Engineer: The target is an Mth938-like domain-containing protein: MKLQPDSNQASYSISAQGQGFVEVNHVRHLQGICLGTDAAPEPWGCAGFAALTEADFTRLIALRPEIVIIGTGTQQQFPHPSLLQPLMAQGIGFEVMNTAAACRTYNILASEGRRVVAGLVVSPTNTGTPDDL

The starting binder is a nanobody: EVQLVESGGGLVQPGGSLTLSCAASGFTLSSNFNAWYRQAPGKKRELVAGIDPGGDTAYMDSVKGRFTISRDNAKNSVYLQMNSLRAEDTAVYYCATWLSSLLRRRGGNPVLWGQGTLVTVSS

Here is the predicted structure of the unmutated complex.
Amino acid sequence: MKLQPDSNQASYSISAQGQGFVEVNHVRHLQGICLGTDAAPEPWGCAGFAALTEADFTRLIALRPEIVIIGTGTQQQFPHPSLLQPLMAQGIGFEVMNTAAACRTYNILASEGRRVVAGLVVSPTNTGTPDDL
Amino acid sequence: EVQLVESGGGLVQPGGSLTLSCAASGFTLSSNFNAWYRQAPGKKRELVAGIDPGGDTAYMDSVKGRFTISRDNAKNSVYLQMNSLRAEDTAVYYCATWLSSLLRRRGGNPVLWGQGTLVTVSS
Repeated sequence: MKLQPDSNQASYSISAQGQGFVEVNHVRHLQGICLGTDAAPEPWGCAGFAALTEADFTRLIALRPEIVIIGTGTQQQFPHPSLLQPLMAQGIGFEVMNTAAACRTYNILASEGRRVVAGLVVSPTNTGTPDDL
Repeated sequence: EVQLVESGGGLVQPGGSLTLSCAASGFTLSSNFNAWYRQAPGKKRELVAGIDPGGDTAYMDSVKGRFTISRDNAKNSVYLQMNSLRAEDTAVYYCATWLSSLLRRRGGNPVLWGQGTLVTVSS
């Protein structure tokens, strides 16, 4: 587990990440979530990357992001550009990466005072031991 | 040091064709999401077409079947082939790319814009 100093002003930061989970403010989530620096985690992308829709990305915009970080699970996968049209149409900055990298990037941007929103796909837990960051 | 430069705009008659080019320098286009936008006088800038690193494309409804976005990795360039042009296609066309390196700049937006190229469709 990697602790972040309270030097960022975000109400919500990612306190740990591993196989099958993401923790926000020390609360573990076993399914995909979206969150923002002042928006509490909510279920997002719970049926996995392949099931994402344009509406899922529109939900991220409703959190009024300056920047959107997309975590696609264990591996980076690019959503079809048609799914990203809501973000692209508004000229919102976004980056797509695996979920572990997305968690780290979210925390870095939040610590810099940026208004960041993350949509994080969480891969299903296998029967093995969970990992922490 | 990083930039996008559009070219190929001009005056064309309705039903005509143009090819817009966008050359990137200082970074590799093929690793990023790239898009063409346009802005008509008095209107908001709108997305026209996008292409992802894998080569998958998407288009706004009003240009589907008429416009084609493509990328030439060897030339580090993105193109917009515009066919069957209409008066309502008149706009300044902008190339855009989403750069992760800009994400880290203080106050920076990861979207890099070109200067724009004017397309006028008029008889």

Where do they meet?

Analyst: The site centres on target residues F78 to V96. The binder's CDR1 and CDR2 cover the F78 and P81 end, its framework meets target M88, and CDR3 runs past target E95 to R114. Numbering is sequential along each chain, not by an antibody scheme. All structures and effects on binding are a prediction model's presumably reasonable guesses, not measurements.

Engineer: What does W98->E in the binder's CDR3 do?

Analyst: It is predicted to be severely damaging, so the starting design stays. The tryptophan lies against target M88, G93 and F94 and hydrogen-bonds to the I92 backbone. The mutant cannot be placed reliably, probably because a charged glutamate supplies neither the broad nonpolar face nor the hydrogen-bond donor.

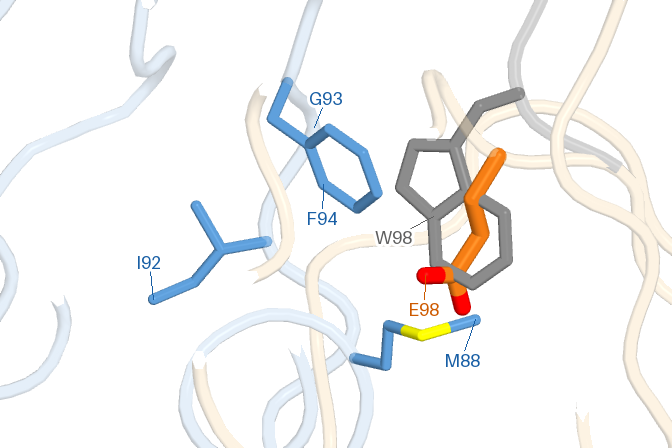
W98->E laid onto the earlier pose, with the old side chain gray, the new one orange and target M88, I92, G93 and F94 blue. Dashes in these pictures mark polar contacts in a single prediction; a bond that most other predictions lack is treated as absent in the text.

Engineer: And A58->F in CDR2?

Analyst: That is predicted to improve binding and becomes the running best. Alanine reaches only target P81 and S82, while phenylalanine extends to Q85 and M88, apparently filling space along that helix. Binder M60 also replaces L47 against target Q85.

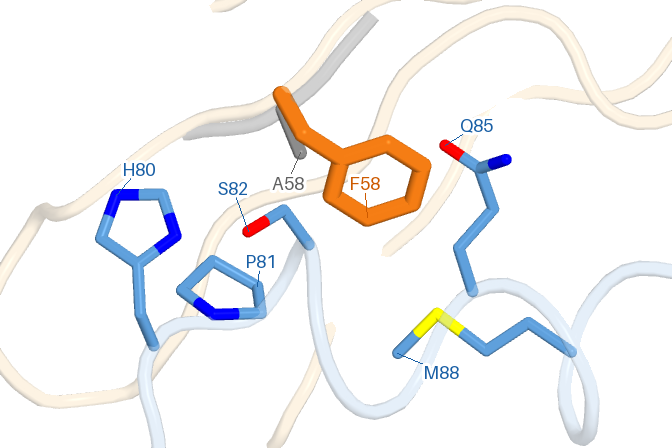
A58->F beside target P81, S82, Q85 and M88.

Engineer: What about D56->Y + S100->F + G107->K, across CDR2 and CDR3?

Analyst: This mutant comes out behind in the prediction and is dropped. Binder position 56 keeps target P81 but loses H80, position 100 adds target M97 to its E95 contact, and position 107 still only grazes target R114. Losing H80 may matter, but no edit can be blamed alone.

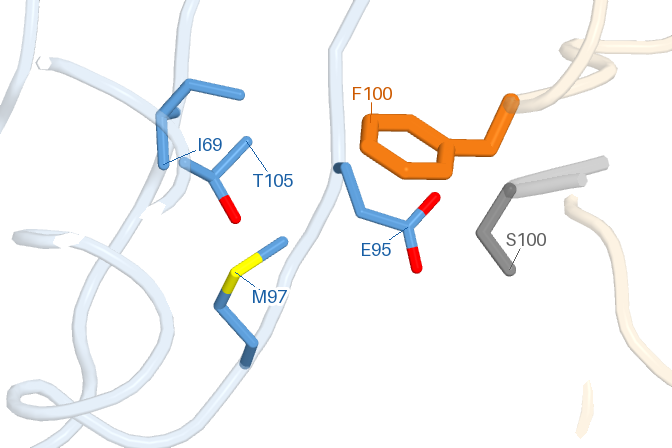
S100->F with target I69, E95, M97 and T105.

Engineer: How does R104->L in CDR3 fare?

Analyst: It is predicted to be advantageous and is carried forward. The arginine has no stable contact, and leucine merely brushes target R114. Nearby, binder S101 gains a backbone hydrogen bond to target E95, while binder S100 and L103 lose some packing. The benefit may come from the loop resettling, or from removing a positive charge near R114.

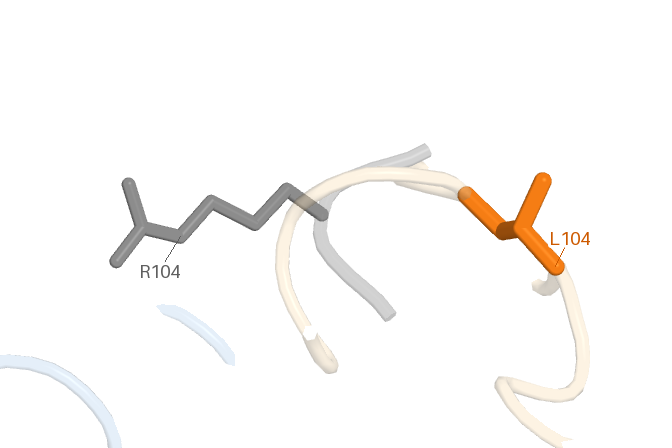
R104->L, with the old binder laid onto the new pose and no target residue close enough to draw.

Engineer: What happens with F33->Y in CDR1?

Analyst: The mutant comes out ahead in the prediction and is the new running best. The ring keeps target F78, L84, M88 and F94, trades V96 for P81, and adds a hydrogen bond to the P79 backbone. The hydroxyl plausibly anchors a ring already suited to this nonpolar patch. Binder R106 also gains a salt bridge with target E112.

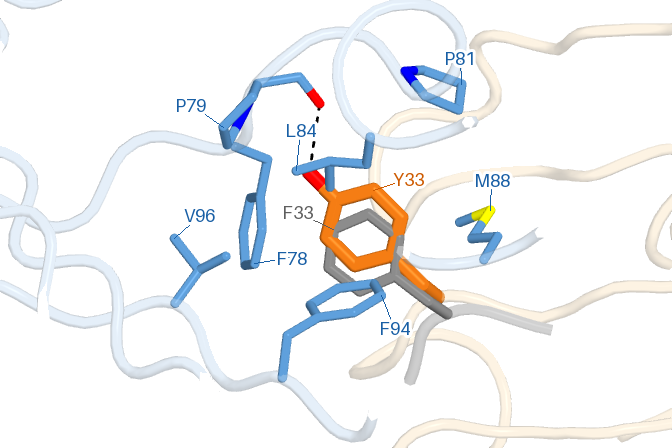
F33->Y among target F78, P79, P81, L84, M88 and F94.

Engineer: And S30->G + F58->L + S101->V, one in each CDR?

Analyst: Together they are predicted to improve binding, and all three are kept. Binder position 30 has no lasting contact either way, and L58 holds target P81, S82 and Q85 as phenylalanine does. Where serine hardly reaches target E95, V101 nestles against I69, E95 and L109, with a backbone hydrogen bond to E95. Binder L102 gains target T105 and I108, though binder Y33 loses target M88. The new nonpolar CDR3 contacts are a plausible cause, but no mutant isolates them.

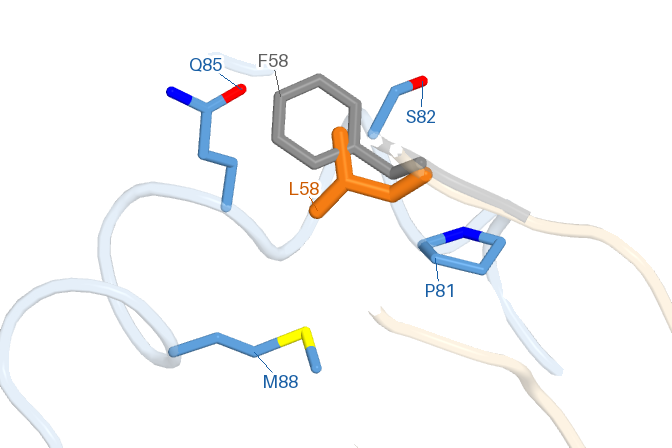
F58->L beside target P81, S82, Q85 and M88.

Engineer: What about S100->D in CDR3?

Analyst: Predicted binding is essentially unchanged, and serine stays. Its hydrogen bond to target E95 gives way to a contact that puts two negative charges close together. That looks unfavorable, and the contacts don't explain why it costs nothing evident.

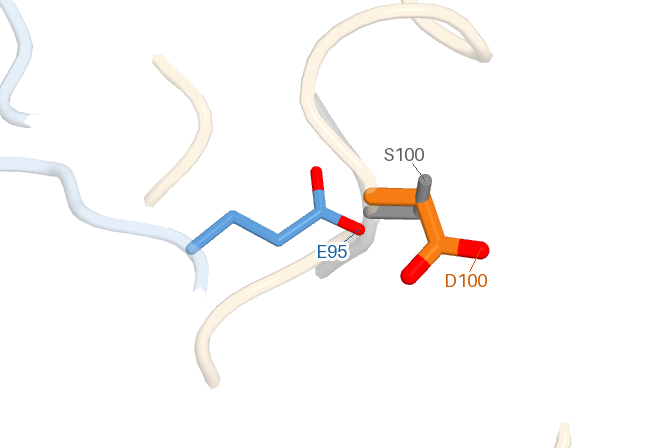
S100->D next to target E95.

Engineer: Back in CDR1, what does Y33->W do?

Analyst: It is predicted to impair binding, so tyrosine remains. Tryptophan touches the same target F78, P81, L84 and F94 but lacks the hydrogen bond to the P79 backbone. Both phenylalanine and tryptophan trail tyrosine, which suggests that this bond matters more than ring size.

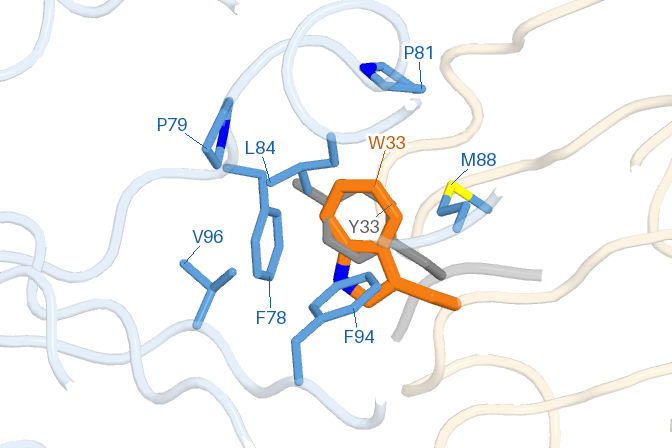
Y33->W among target F78, P79, P81, L84 and F94.

Engineer: And L58->V in CDR2?

Analyst: It comes out level in the prediction, and leucine is retained. Valine still meets target P81, S82 and Q85, although binder M60 loses Q85. Phenylalanine, leucine and valine all reach Q85 while alanine does not, so that reach may be what counts.

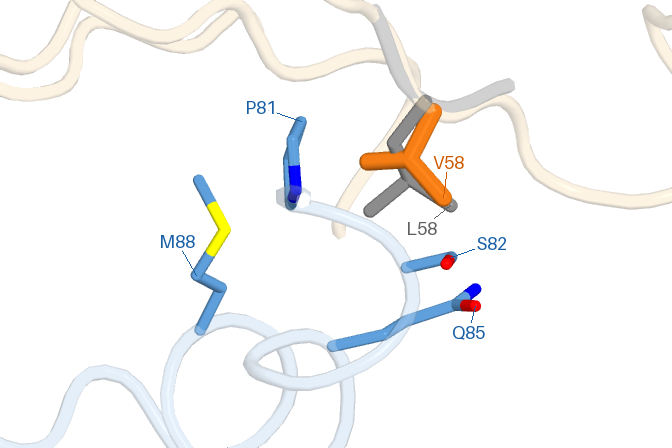
L58->V beside target P81, S82, Q85 and M88.

Engineer: How about A35->F in CDR1?

Analyst: That mutant falls far behind in the prediction and is discarded. Alanine just skims target M88. Phenylalanine presses against it, but binder W98 loses both M88 and its hydrogen bond to target I92, and binder L47 loses target A89. The ring seems to crowd out W98, and a new contact between binder R105 and target E112 does not compensate.

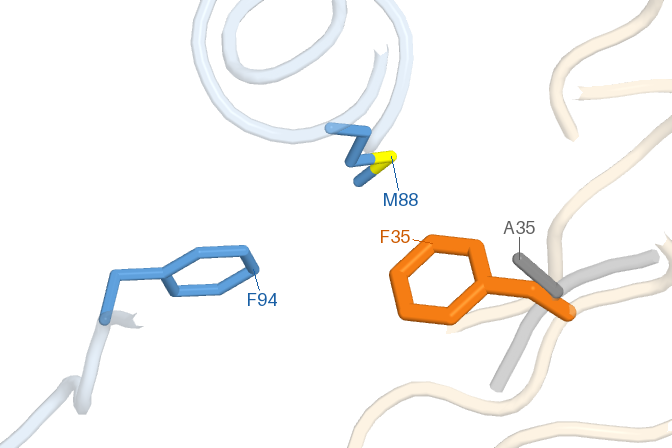
A35->F with target M88 and F94.

Engineer: What does V101->H in CDR3 do?

Analyst: It is predicted to be tolerated without gain, so valine stays. Histidine keeps the backbone hydrogen bond to target E95, adds another through its side chain and touches target T105. It gives up target I69 and L109, and binder L102 loses target T105 and I108. Polar gains may offset nonpolar losses.

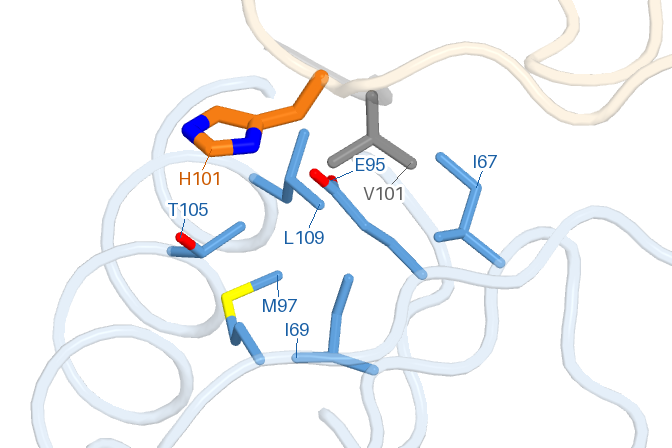
V101->H among target I69, E95, T105 and L109.

Engineer: And T57->Y + G107->Y + V111->I, in CDR2 and CDR3?

Analyst: The prediction is about even, and none is adopted. Binder position 57 stays at the fringe of target H80 and P81, Y107 has no stable partner, and I111 sits more snugly than valine against target G91, I92 and G93. Other CDR3 contacts shuffle, perhaps cancelling out: binder L104 gains target I67 and R114, for instance, while binder S100 loses its hydrogen bond to target E95.

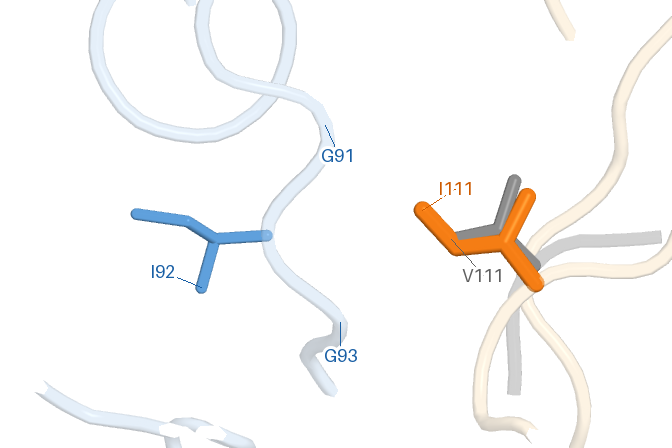
V111->I alongside target G91, I92 and G93.

Engineer: What about N34->F in CDR1?

Analyst: It is predicted to be neutral, leaving the running best as it is. Asparagine scarcely meets target M88, and phenylalanine makes no lasting contact. Binder S31 and Y33 pick up target F78 and M88, respectively, without evident benefit.

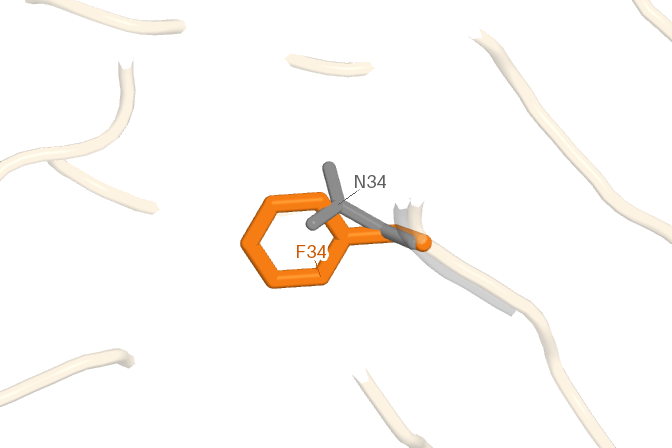
N34->F, with no target residue near enough to draw.

Engineer: And G107->N in CDR3?

Analyst: Predicted binding holds steady, and glycine remains. Either residue only grazes target R114, so this side chain probably contributes little.

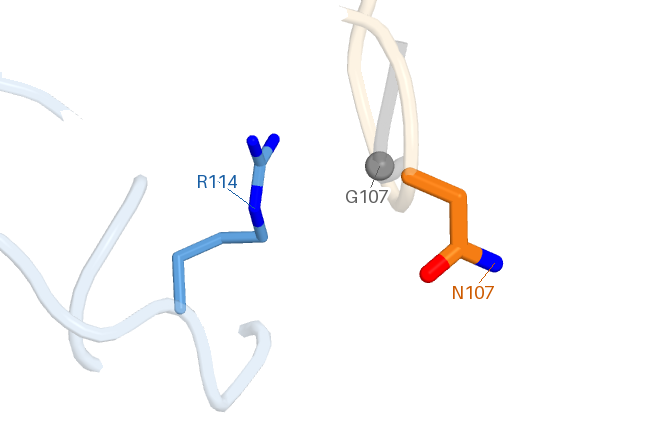
G107->N near target R114.

Engineer: How does D52->V in CDR2 fare?

Analyst: It is predicted to be damaging and is not kept. Both side chains touch target P81, but with valine, binder Y33 loses target F78, P81 and the hydrogen bond to P79. The aspartate may help hold that tyrosine in position.

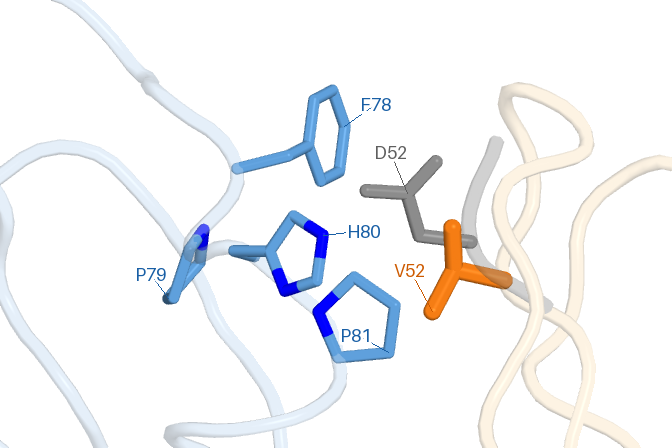
D52->V with target F78, P79, H80 and P81.

Engineer: What happens with R106->Y in CDR3?

Analyst: It makes no clear difference in the prediction, so arginine stays. In the running best, arginine only brushes target E112. Tyrosine rests against E112 and makes a backbone hydrogen bond to it, while binder R105 gains target I108 and E112. The contacts don't explain the lack of benefit.

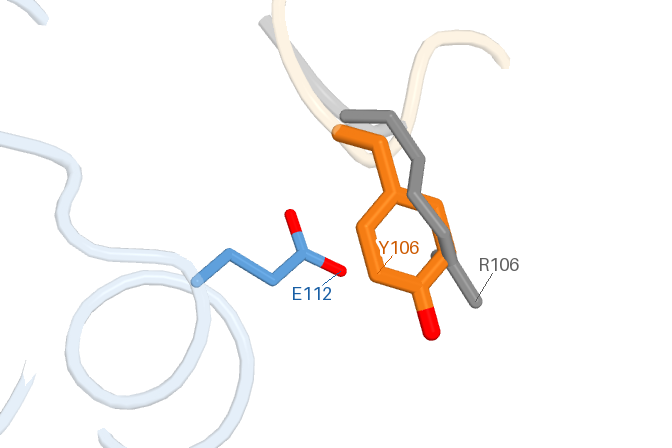
R106->Y next to target E112.

Engineer: Which design is best overall?

Analyst: The one carrying S30->G + F33->Y + A58->L + S101->V + R104->L. It comes out far ahead of the start in the prediction, with a confidently modelled interface: EVQLVESGGGLVQPGGSLTLSCAASGFTLGSNYNAWYRQAPGKKRELVAGIDPGGDTLYMDSVKGRFTISRDNAKNSVYLQMNSLRAEDTAVYYCATWLSVLLLRRGGNPVLWGQGTLVTVSS

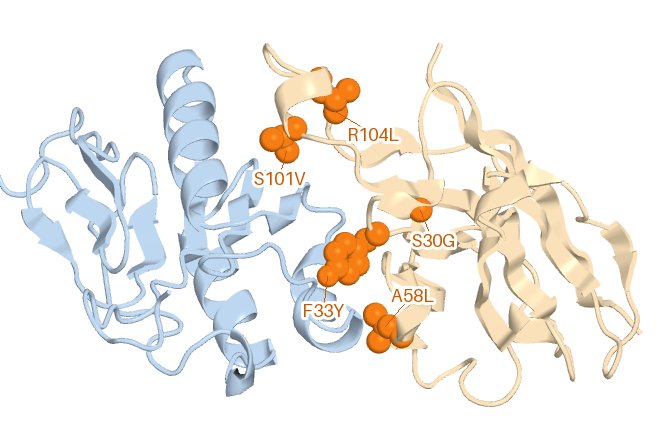
The final complex, with the target pale blue, the binder pale orange and side chains that differ from the start as orange spheres.

Engineer: So what does this target want from a binder?

Analyst: The predictions favor two aromatic anchors that also hydrogen-bond to the target backbone. Binder W98 covers target M88, G93 and F94 and bonds to I92. Binder Y33, apparently supported by D52, covers target F78, P81, L84 and F94 and bonds to P79. Framework Y37 and L47 back them up around target M88.

They also favor a nonpolar side chain at binder position 58 that reaches target Q85, and a CDR3 backbone bonded to target E95. At binder position 101, valine's nonpolar contacts and histidine's polar ones serve about equally, and at 104 leucine is preferred to arginine. Edits at binder positions 34, 106 and 107 bring no predicted gain.

What the predictions disfavor is disturbing the binder's anchors: a negative charge at 98, a bulky ring at 35, a ring without the hydroxyl at 33, or valine in place of D52.